Substitutions in a minibinder against a Niallia phage integrase SAM-like domain-containing protein

Target sequence: MVPRLSKSETSKVSFELFVENVVLPHFKRGLKKGTYQQKKGHCRHIKRYFKGKTFQEIEQKDIADFRSYLKDLKNSHGEPLSSMFLNLVLSTLGQIYDLACEHDVVKENIAQISRGCGK

Starting binder: MREEVKQKLIDGYEDYMLEGLIDYLNDDEPYTEEDDEEIRNILLQYIPEVKDLVSAEEFKEIHKEVFEYFKKKYQ

A model of the two together, with the target as the first chain:
């Protein structure tokens, strides 16, 4: 069996480090201060869940599991988090994957419901 | 009604914006009226029911009280 010849296509990119070194600086340059801090808060939940993972290790089922994880989170009063918050965290995850696609870290955005068509 | 909104804001900060608030409090950059308006708009995404309870001007006043509460708590 011949291994893959291209390091860049199969490279093991740390999810957490990509968010820290690429995504958050990108958000900081492009967003108002309050919005950047909001995204930073979303990224803390996302980074915590995917800690120790590479993008190669994350599959669509892990995205679905993350959605379930967020639904089960409780605040300090034992109440579920707002549906709007959950949706915004998931939207931020989609933006992370858009950037990962742009940087050739992944081939497609598996974090969005629509994966594209025509294949 | 005013006290209900104040509690909703406190809970909203703790649930959704605490990391951002702490960053603002530890940041050397000035906290501006534009920043205050942006944060209020973000909180209304998470607790939109507040719009039915108080006016926008009342919300701004209550938000300033809540922001000062957290400022004392985390400094």
């Amino acid at each position: 069996m011949v291994p893959r010849l291209s390091k860049s296509e199969t490279s093991k990119v740390s999810f957490e480090l990509f968010v820290e070194n690429v995504v958050l600086p990108h958000f900081k340059r492009g967003l108002k201060k309050g919005t950047y801090q909001q995204k930073k808060g979303h990224c803390r939940h996302i980074k915590r869940y995917f800690k120790g993972k590479t993008f190669q290790e994350i599959e669509q089922k892990d995205i679905a599991d993350f959605r379930s994880y967020l639904k089960d989170l409780k605040n300090s009063h034992g109440e579920p988090l707002s549906s709007m918050f959950l949706n915004l965290v998931l939207s931020t995850l989609g933006q992370i994957y858009d950037l990962a696609c742009e940087h050739d870290v992944v081939k497609e955005n598996i974090a969005q419901i629509s994966r594209g068509c025509g294949k | 009604m005013r006290e209900e909104v104040k509690q909703k804001l406190i809970d909203g900060y703790e649930d959704y914006m605490l990391e951002g608030l702490i960053d603002y409090l530890n940041d050397d950059e000035p906290y501006t009226e534009e920043d205050d308006e942006e944060i209020r708009n973000i909180l209304l995404q998470y607790i939109p029911e507040v719009k039915d309870l108080v006016s926008a001007e009342e919300f701004k006043e209550i938000h300033k009280e809540v922001f000062e509460y957290f400022k004392k708590k985390y400094q």

Every structure and binding outcome here is a prediction from a modeled interface, not a measurement.

1. Binder Y16 rests on target L81, S82 and F85, I42 touches target G34 and Q38, and Q45 hydrogen-bonds to that glutamine. What does Y16→M/I42→T/Q45→Y do? Prediction: It is predicted to impair binding severely. No reliable pose emerges; reduced nonpolar packing is one possible cause.

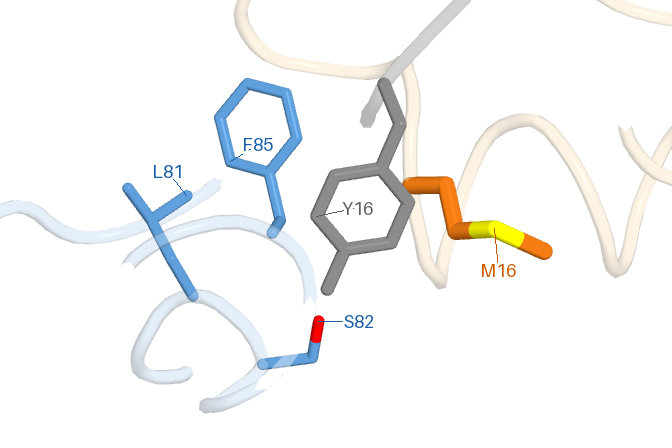
Y16→M beside target L81, S82 and F85, with the old side chain gray, the new orange and the target blue. Here and below, any dashes link polar atoms that lie close in one sampled model; the text goes by what most predictions agree on, which may be fewer bonds.

2. Binder D27 has no steady contact, while E29 forms a salt bridge with target K33. How does D27→E/E29→K fare? Prediction: Predicted affinity hardly moves, and the starting design remains the incumbent. Both new residues only graze the target, suggesting that this bridge is dispensable.

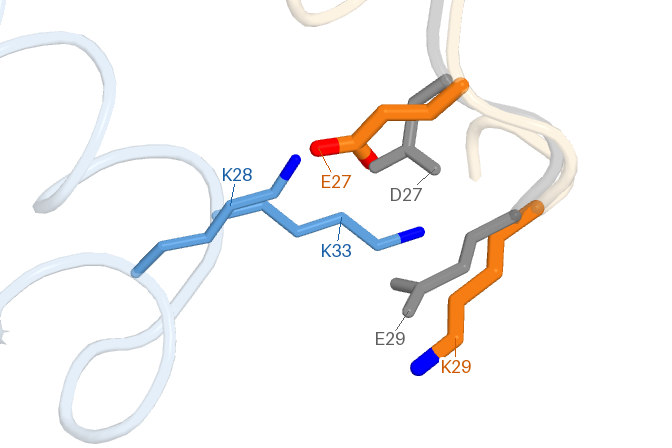
D27→E/E29→K overlaid near target K28 and K33.

3. Binder E19 touches target R44, D35 grazes target K33, and E38 hydrogen-bonds to target G34 and T35. What follows from E19→K/D35→S/E38→H? Prediction: Predicted affinity falls sharply. The binder's placement becomes uncertain, plausibly because removing three acids suits this lysine- and arginine-rich surface poorly.

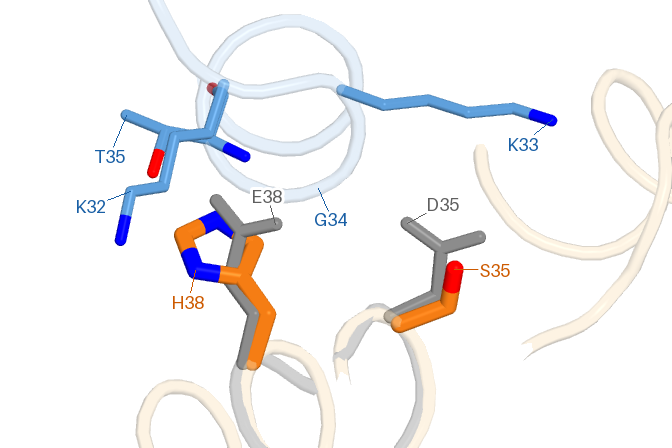
E38→H/D35→S overlaid near target K32, K33, G34 and T35.

4. Binder D15 hydrogen-bonds to target N75, E34 has no steady partner, and Y46 contacts target Q38, H42, F85 and L88. What about D15→H/E34→N/Y46→R? Prediction: The predicted effect is strongly negative. There is no dependable pose, though a more positive binder may be repelled by this basic site.

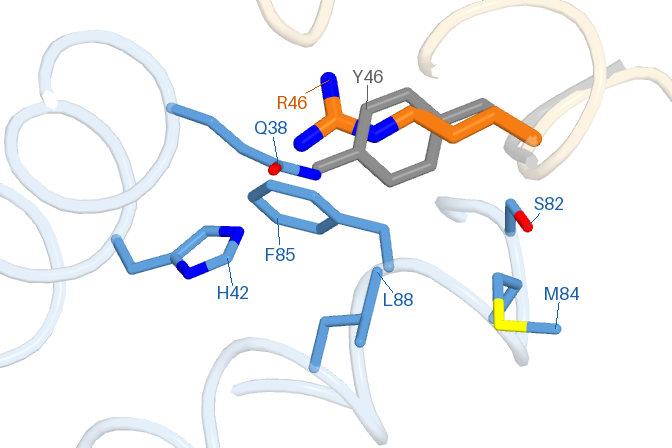
Y46→R overlaid near target Q38, H42, F85 and L88.

5. Binder E38 bonds to the target backbone at G34 and T35, and Y46 lies against target F85 and L88. How does E38→S/Y46→H compare? Prediction: This candidate is expected to hurt binding. Its contacts are unresolved, but the shorter side chains may fail to reach those partners.

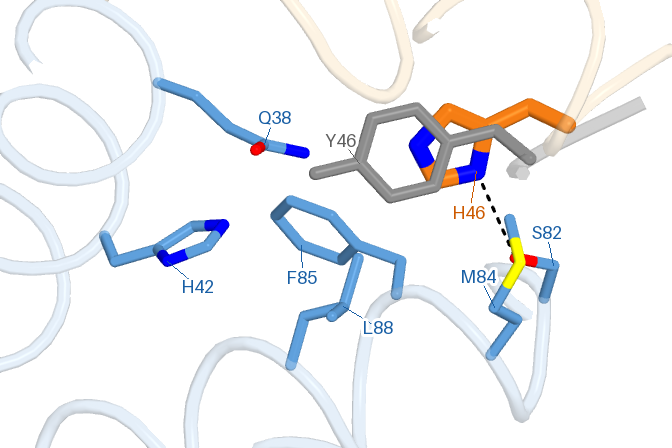
Y46→H beside target Q38, H42, F85 and L88.

6. Binder Y16 touches target L81, S82 and F85, while M17 and loop residue P30 only brush target Q38 and K33, respectively. What does Y16→I/M17→L/P30→E do? Prediction: Predicted affinity rises greatly, making this the incumbent. I16 packs against target Q38, G41 and F85, L17 meets target Q37 and Q38, and E30 makes a backbone hydrogen bond to target K33. Binder D23 and Y24 also gain target Y36 and K28, respectively, suggesting that the first helix seats better, although no single substitution can be credited.

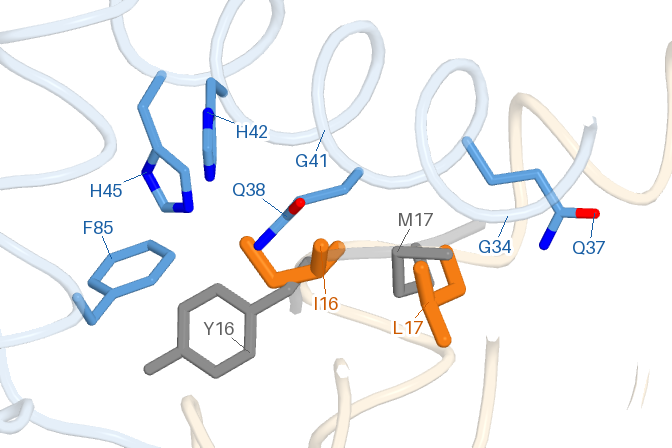
Y16→I/M17→L overlaid near target Q37, Q38, G41 and F85.

7. Binder D11 hydrogen-bonds to target S76 and H77, N41 has no steady contact, and I42 covers target G34 and Q38. How does D11→N/N41→D/I42→V fare? Prediction: Predicted affinity decreases steeply. No clear pose forms; valine may be too short to pack against the target's glycine.

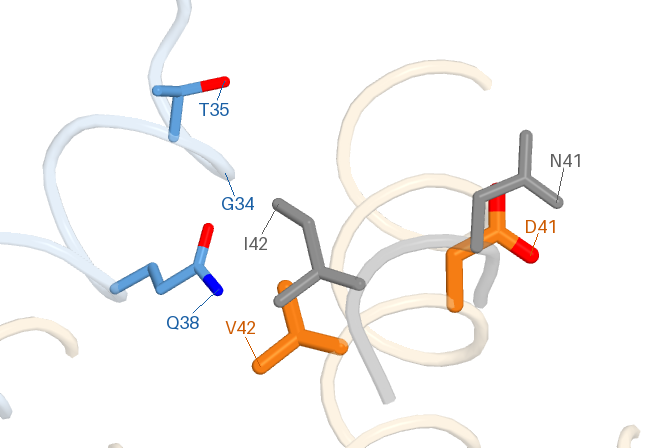
I42→V/N41→D beside target G34, T35 and Q38.

8. Binder D11 still bonds to target S76 and H77, and loop residue Y31 touches target K33 and Q37. What about D11→N/Y31→F? Prediction: The pair is predicted to improve binding and is carried forward. N11 bonds to and rests on target H77, while F31 keeps only target K33. The tyrosine's hydrogen bond to target Q37 seems expendable, but the contacts do not explain the gain.

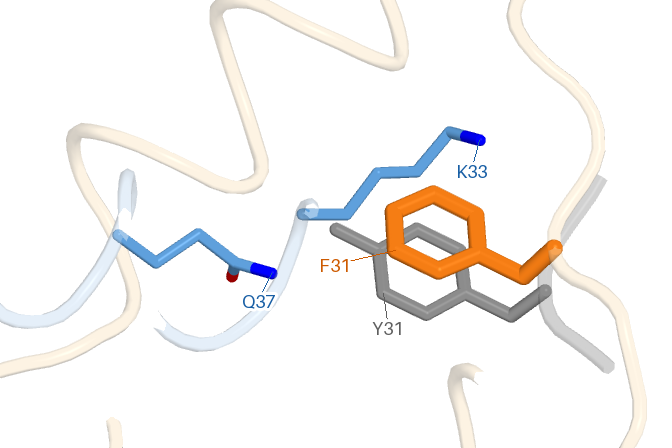
Y31→F beside target K33 and Q37.

9. Binder I16 touches target F85, F31 touches target K33, and E38 bonds to target G34 and T35. What follows from I16→Y/F31→Y/E38→T? Prediction: This is expected to hurt binding badly. Y16 regains its original contacts, Y31 has no steady partner, and T38 touches target G34 without hydrogen bonds. Losing the glutamate's bonds probably matters, as may a shift of the first helix.

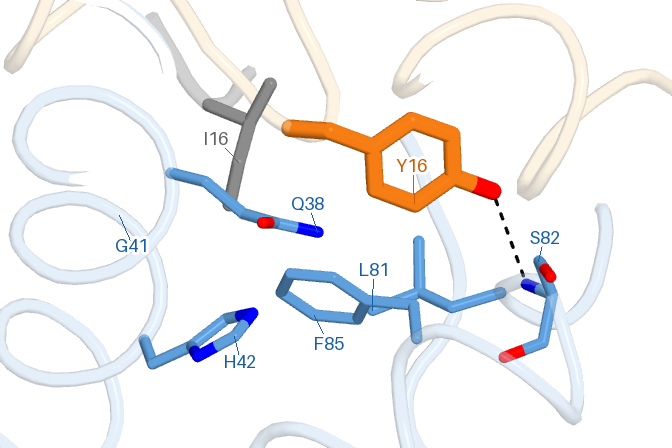
I16→Y beside target L81, S82 and F85.

10. Binder D23 engages target Y36 and K40, while E30 and D35 contact target K33. What does D23→M/E30→D/D35→Q do? Prediction: Predicted affinity falls far below the incumbent's. The pose is uncertain, perhaps because neutral residues at binder positions 23 and 35 cannot keep their salt bridges.

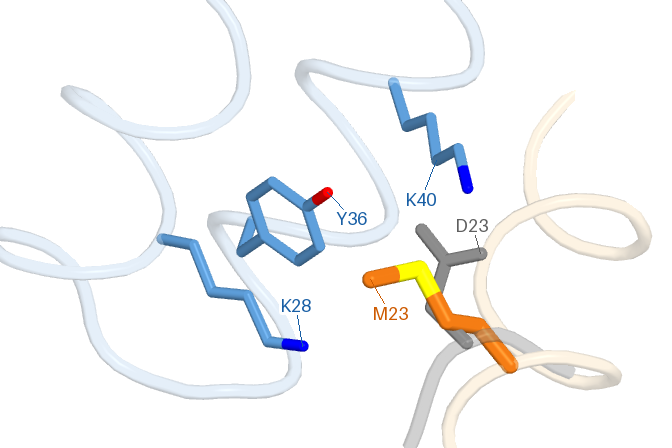
D23→M beside target K28, Y36 and K40.

11. Binder L21 makes a backbone hydrogen bond to target Q37, E29 pairs with target K33, and E38 bonds to target G34 and T35. How does L21→M/E29→T/E38→Y compare? Prediction: The predicted effect is negative. M21 only grazes its partner and T29 lacks the salt bridge. Y38 still bonds to target T35 but loses the backbone bonds, so tyrosine appears only a partial substitute.

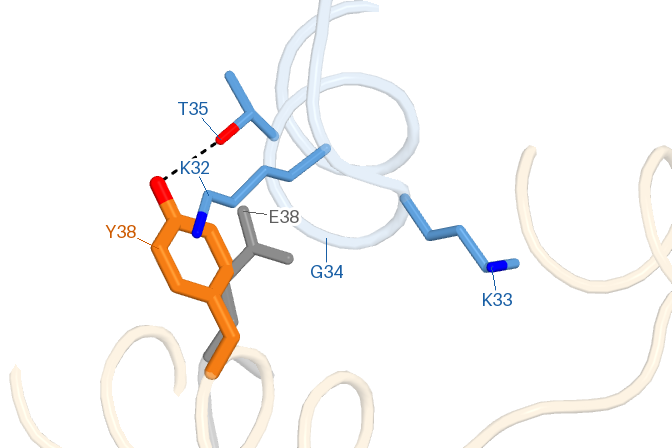
E38→Y beside target K32, K33, G34 and T35.

12. Binder I16 rests on target F85, while N41 and D52, in the binder's second and third helices, have no steady target contacts. What about I16→M/N41→D/D52→K? Prediction: Predicted affinity increases, and this candidate becomes the incumbent. M16 reaches target Q38 as well as F85, while binder D41 and K52 remain unengaged. Flexible methionine may fit better, though the charge changes could contribute. With D11→N and N41→D now both accepted, I42→V becomes the likeliest culprit in candidate 7.

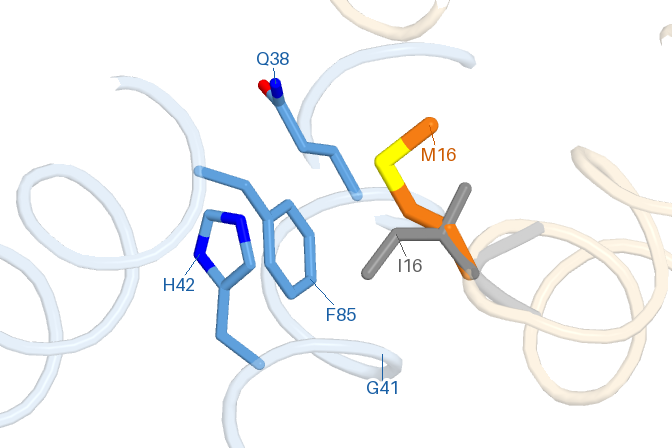
I16→M beside target Q38, G41, H42 and F85.

13. Binder D23 engages target Y36 and K40, and Y24 lies across target K28, K33, Y36 and Q37. What does D23→E/Y24→Q do? Prediction: Predicted affinity is about unchanged, so the incumbent stays. E23 bridges target K28 and K40, and Q24 hydrogen-bonds to target K33 and Q37. Lost salt bridges to target R44 and K33 may offset these gains.

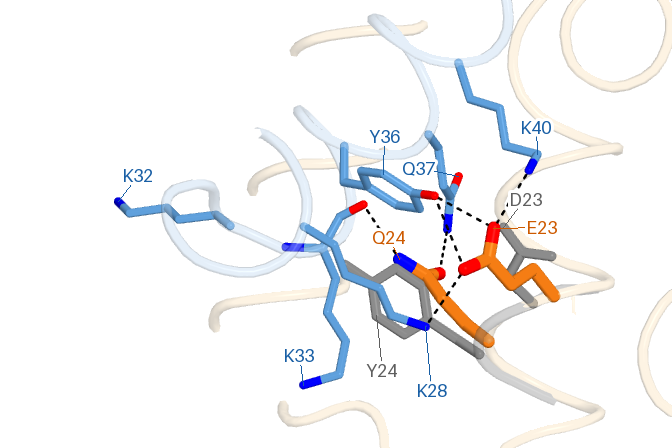
D23→E/Y24→Q beside target K28, K33, Y36, Q37 and K40.

14. Binder N11 touches target H77, E34 lacks a steady partner, and E38 bonds to target G34 and T35. How does N11→S/E34→W/E38→D fare? Prediction: It is predicted to impair binding greatly. No trustworthy pose remains. Aspartate keeps the charge but may lack the reach, and the bulky tryptophan could also interfere.

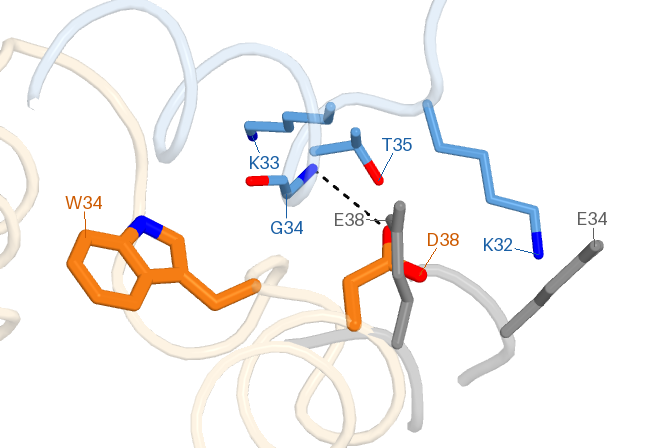
E38→D/E34→W beside target K32, K33, G34 and T35.

15. Binder E14 hydrogen-bonds to target H77, E19 forms a salt bridge with target R44, and binder E34 is unengaged. What follows from E14→R/E19→S/E34→H? Prediction: Predicted affinity decreases markedly. The contacts cannot be assigned, but trading away three acids and adding arginine probably weakens electrostatic attraction.

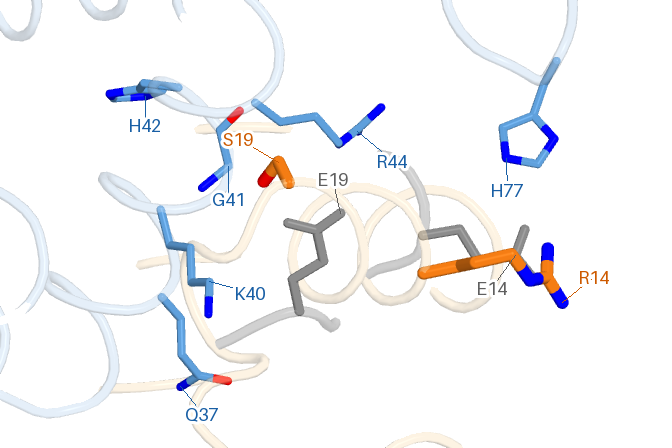
E19→S/E14→R overlaid near target K40, R44 and H77.

16. Binder E30 brushes target K33, while E38 and I42 together cover target K32, G34, T35 and Q38. What about E30→D/E38→S/I42→N? Prediction: The predicted effect is strongly negative. The binder finds no settled position, plausibly because its second helix loses hydrogen bonds and nonpolar packing together.

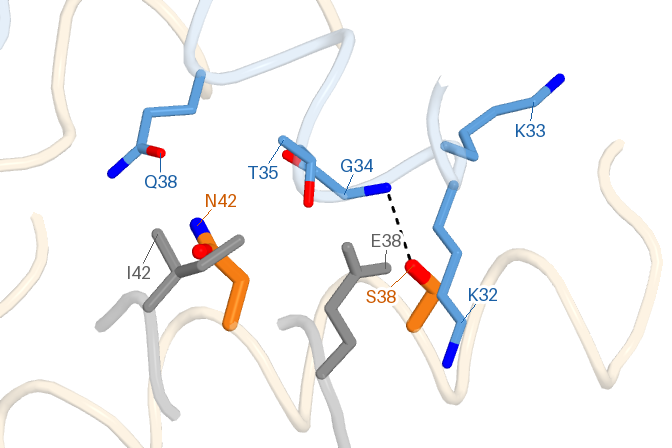
E38→S/I42→N beside target K32, G34, T35 and Q38.

17. Binder L17 sits against target Q37 and Q38, while E29 pairs with target K33 and binder E30 grazes it. What does L17→F/E29→D/E30→D do? Prediction: It is expected to hurt binding severely. Without a reliable pose the cause is unclear, though phenylalanine may crowd the target helix or the aspartates may reshape the loop.

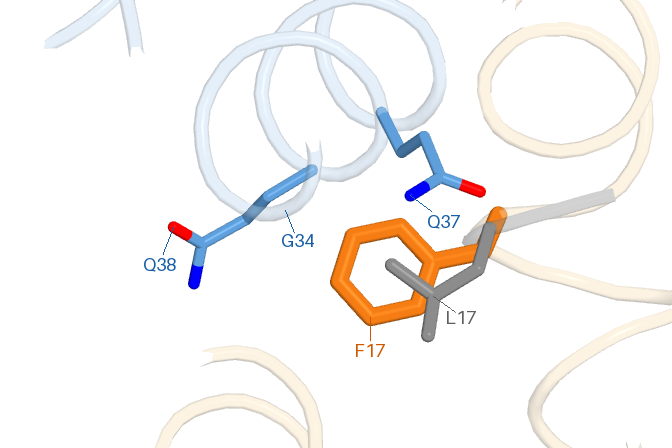
L17→F overlaid near target G34, Q37 and Q38.

The best design is candidate 12, with predicted affinity far above the start. It carries D11→N/Y16→M/M17→L/P30→E/Y31→F/N41→D/D52→K.

Final binder: MREEVKQKLINGYEDMLLEGLIDYLNDDEEFTEEDDEEIRDILLQYIPEVKKLVSAEEFKEIHKEVFEYFKKKYQ

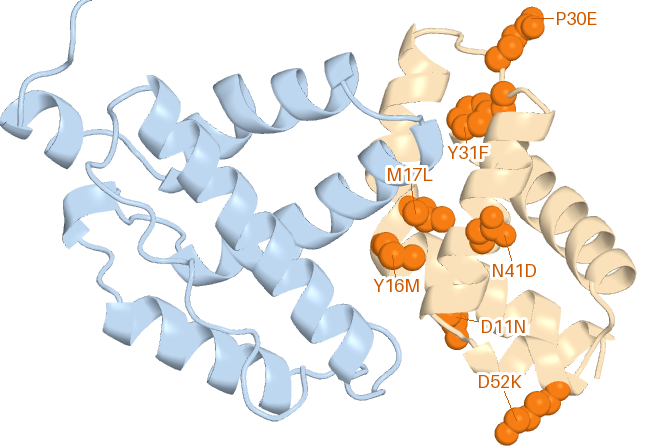
The final complex, with the target pale blue, the binder pale orange and side chains that differ from the start as orange spheres.

The predictions favor an acidic binder with close nonpolar packing. In the second helix, they favor E38, which hydrogen-bonds to the backbone of target G34 and T35, with I42 against target G34 and Q38 and Y46 against target F85. Every candidate replacing one of these three has lower predicted affinity, although none changes that position alone.

In the first helix, they favor nonaromatic, hydrophobic side chains against target Q37, Q38 and F85: methionine or isoleucine at 16 and leucine at 17. Around this patch, binder acids at 19, 23 and 35 pair with target R44, K40 and K33, respectively. Binder positions 24, 27 and 29 appear more tolerant, and 31 accepts phenylalanine. The predictions argue against removing several acids at once, shortening residues 38 or 42, or placing aromatic rings at 16 or 17.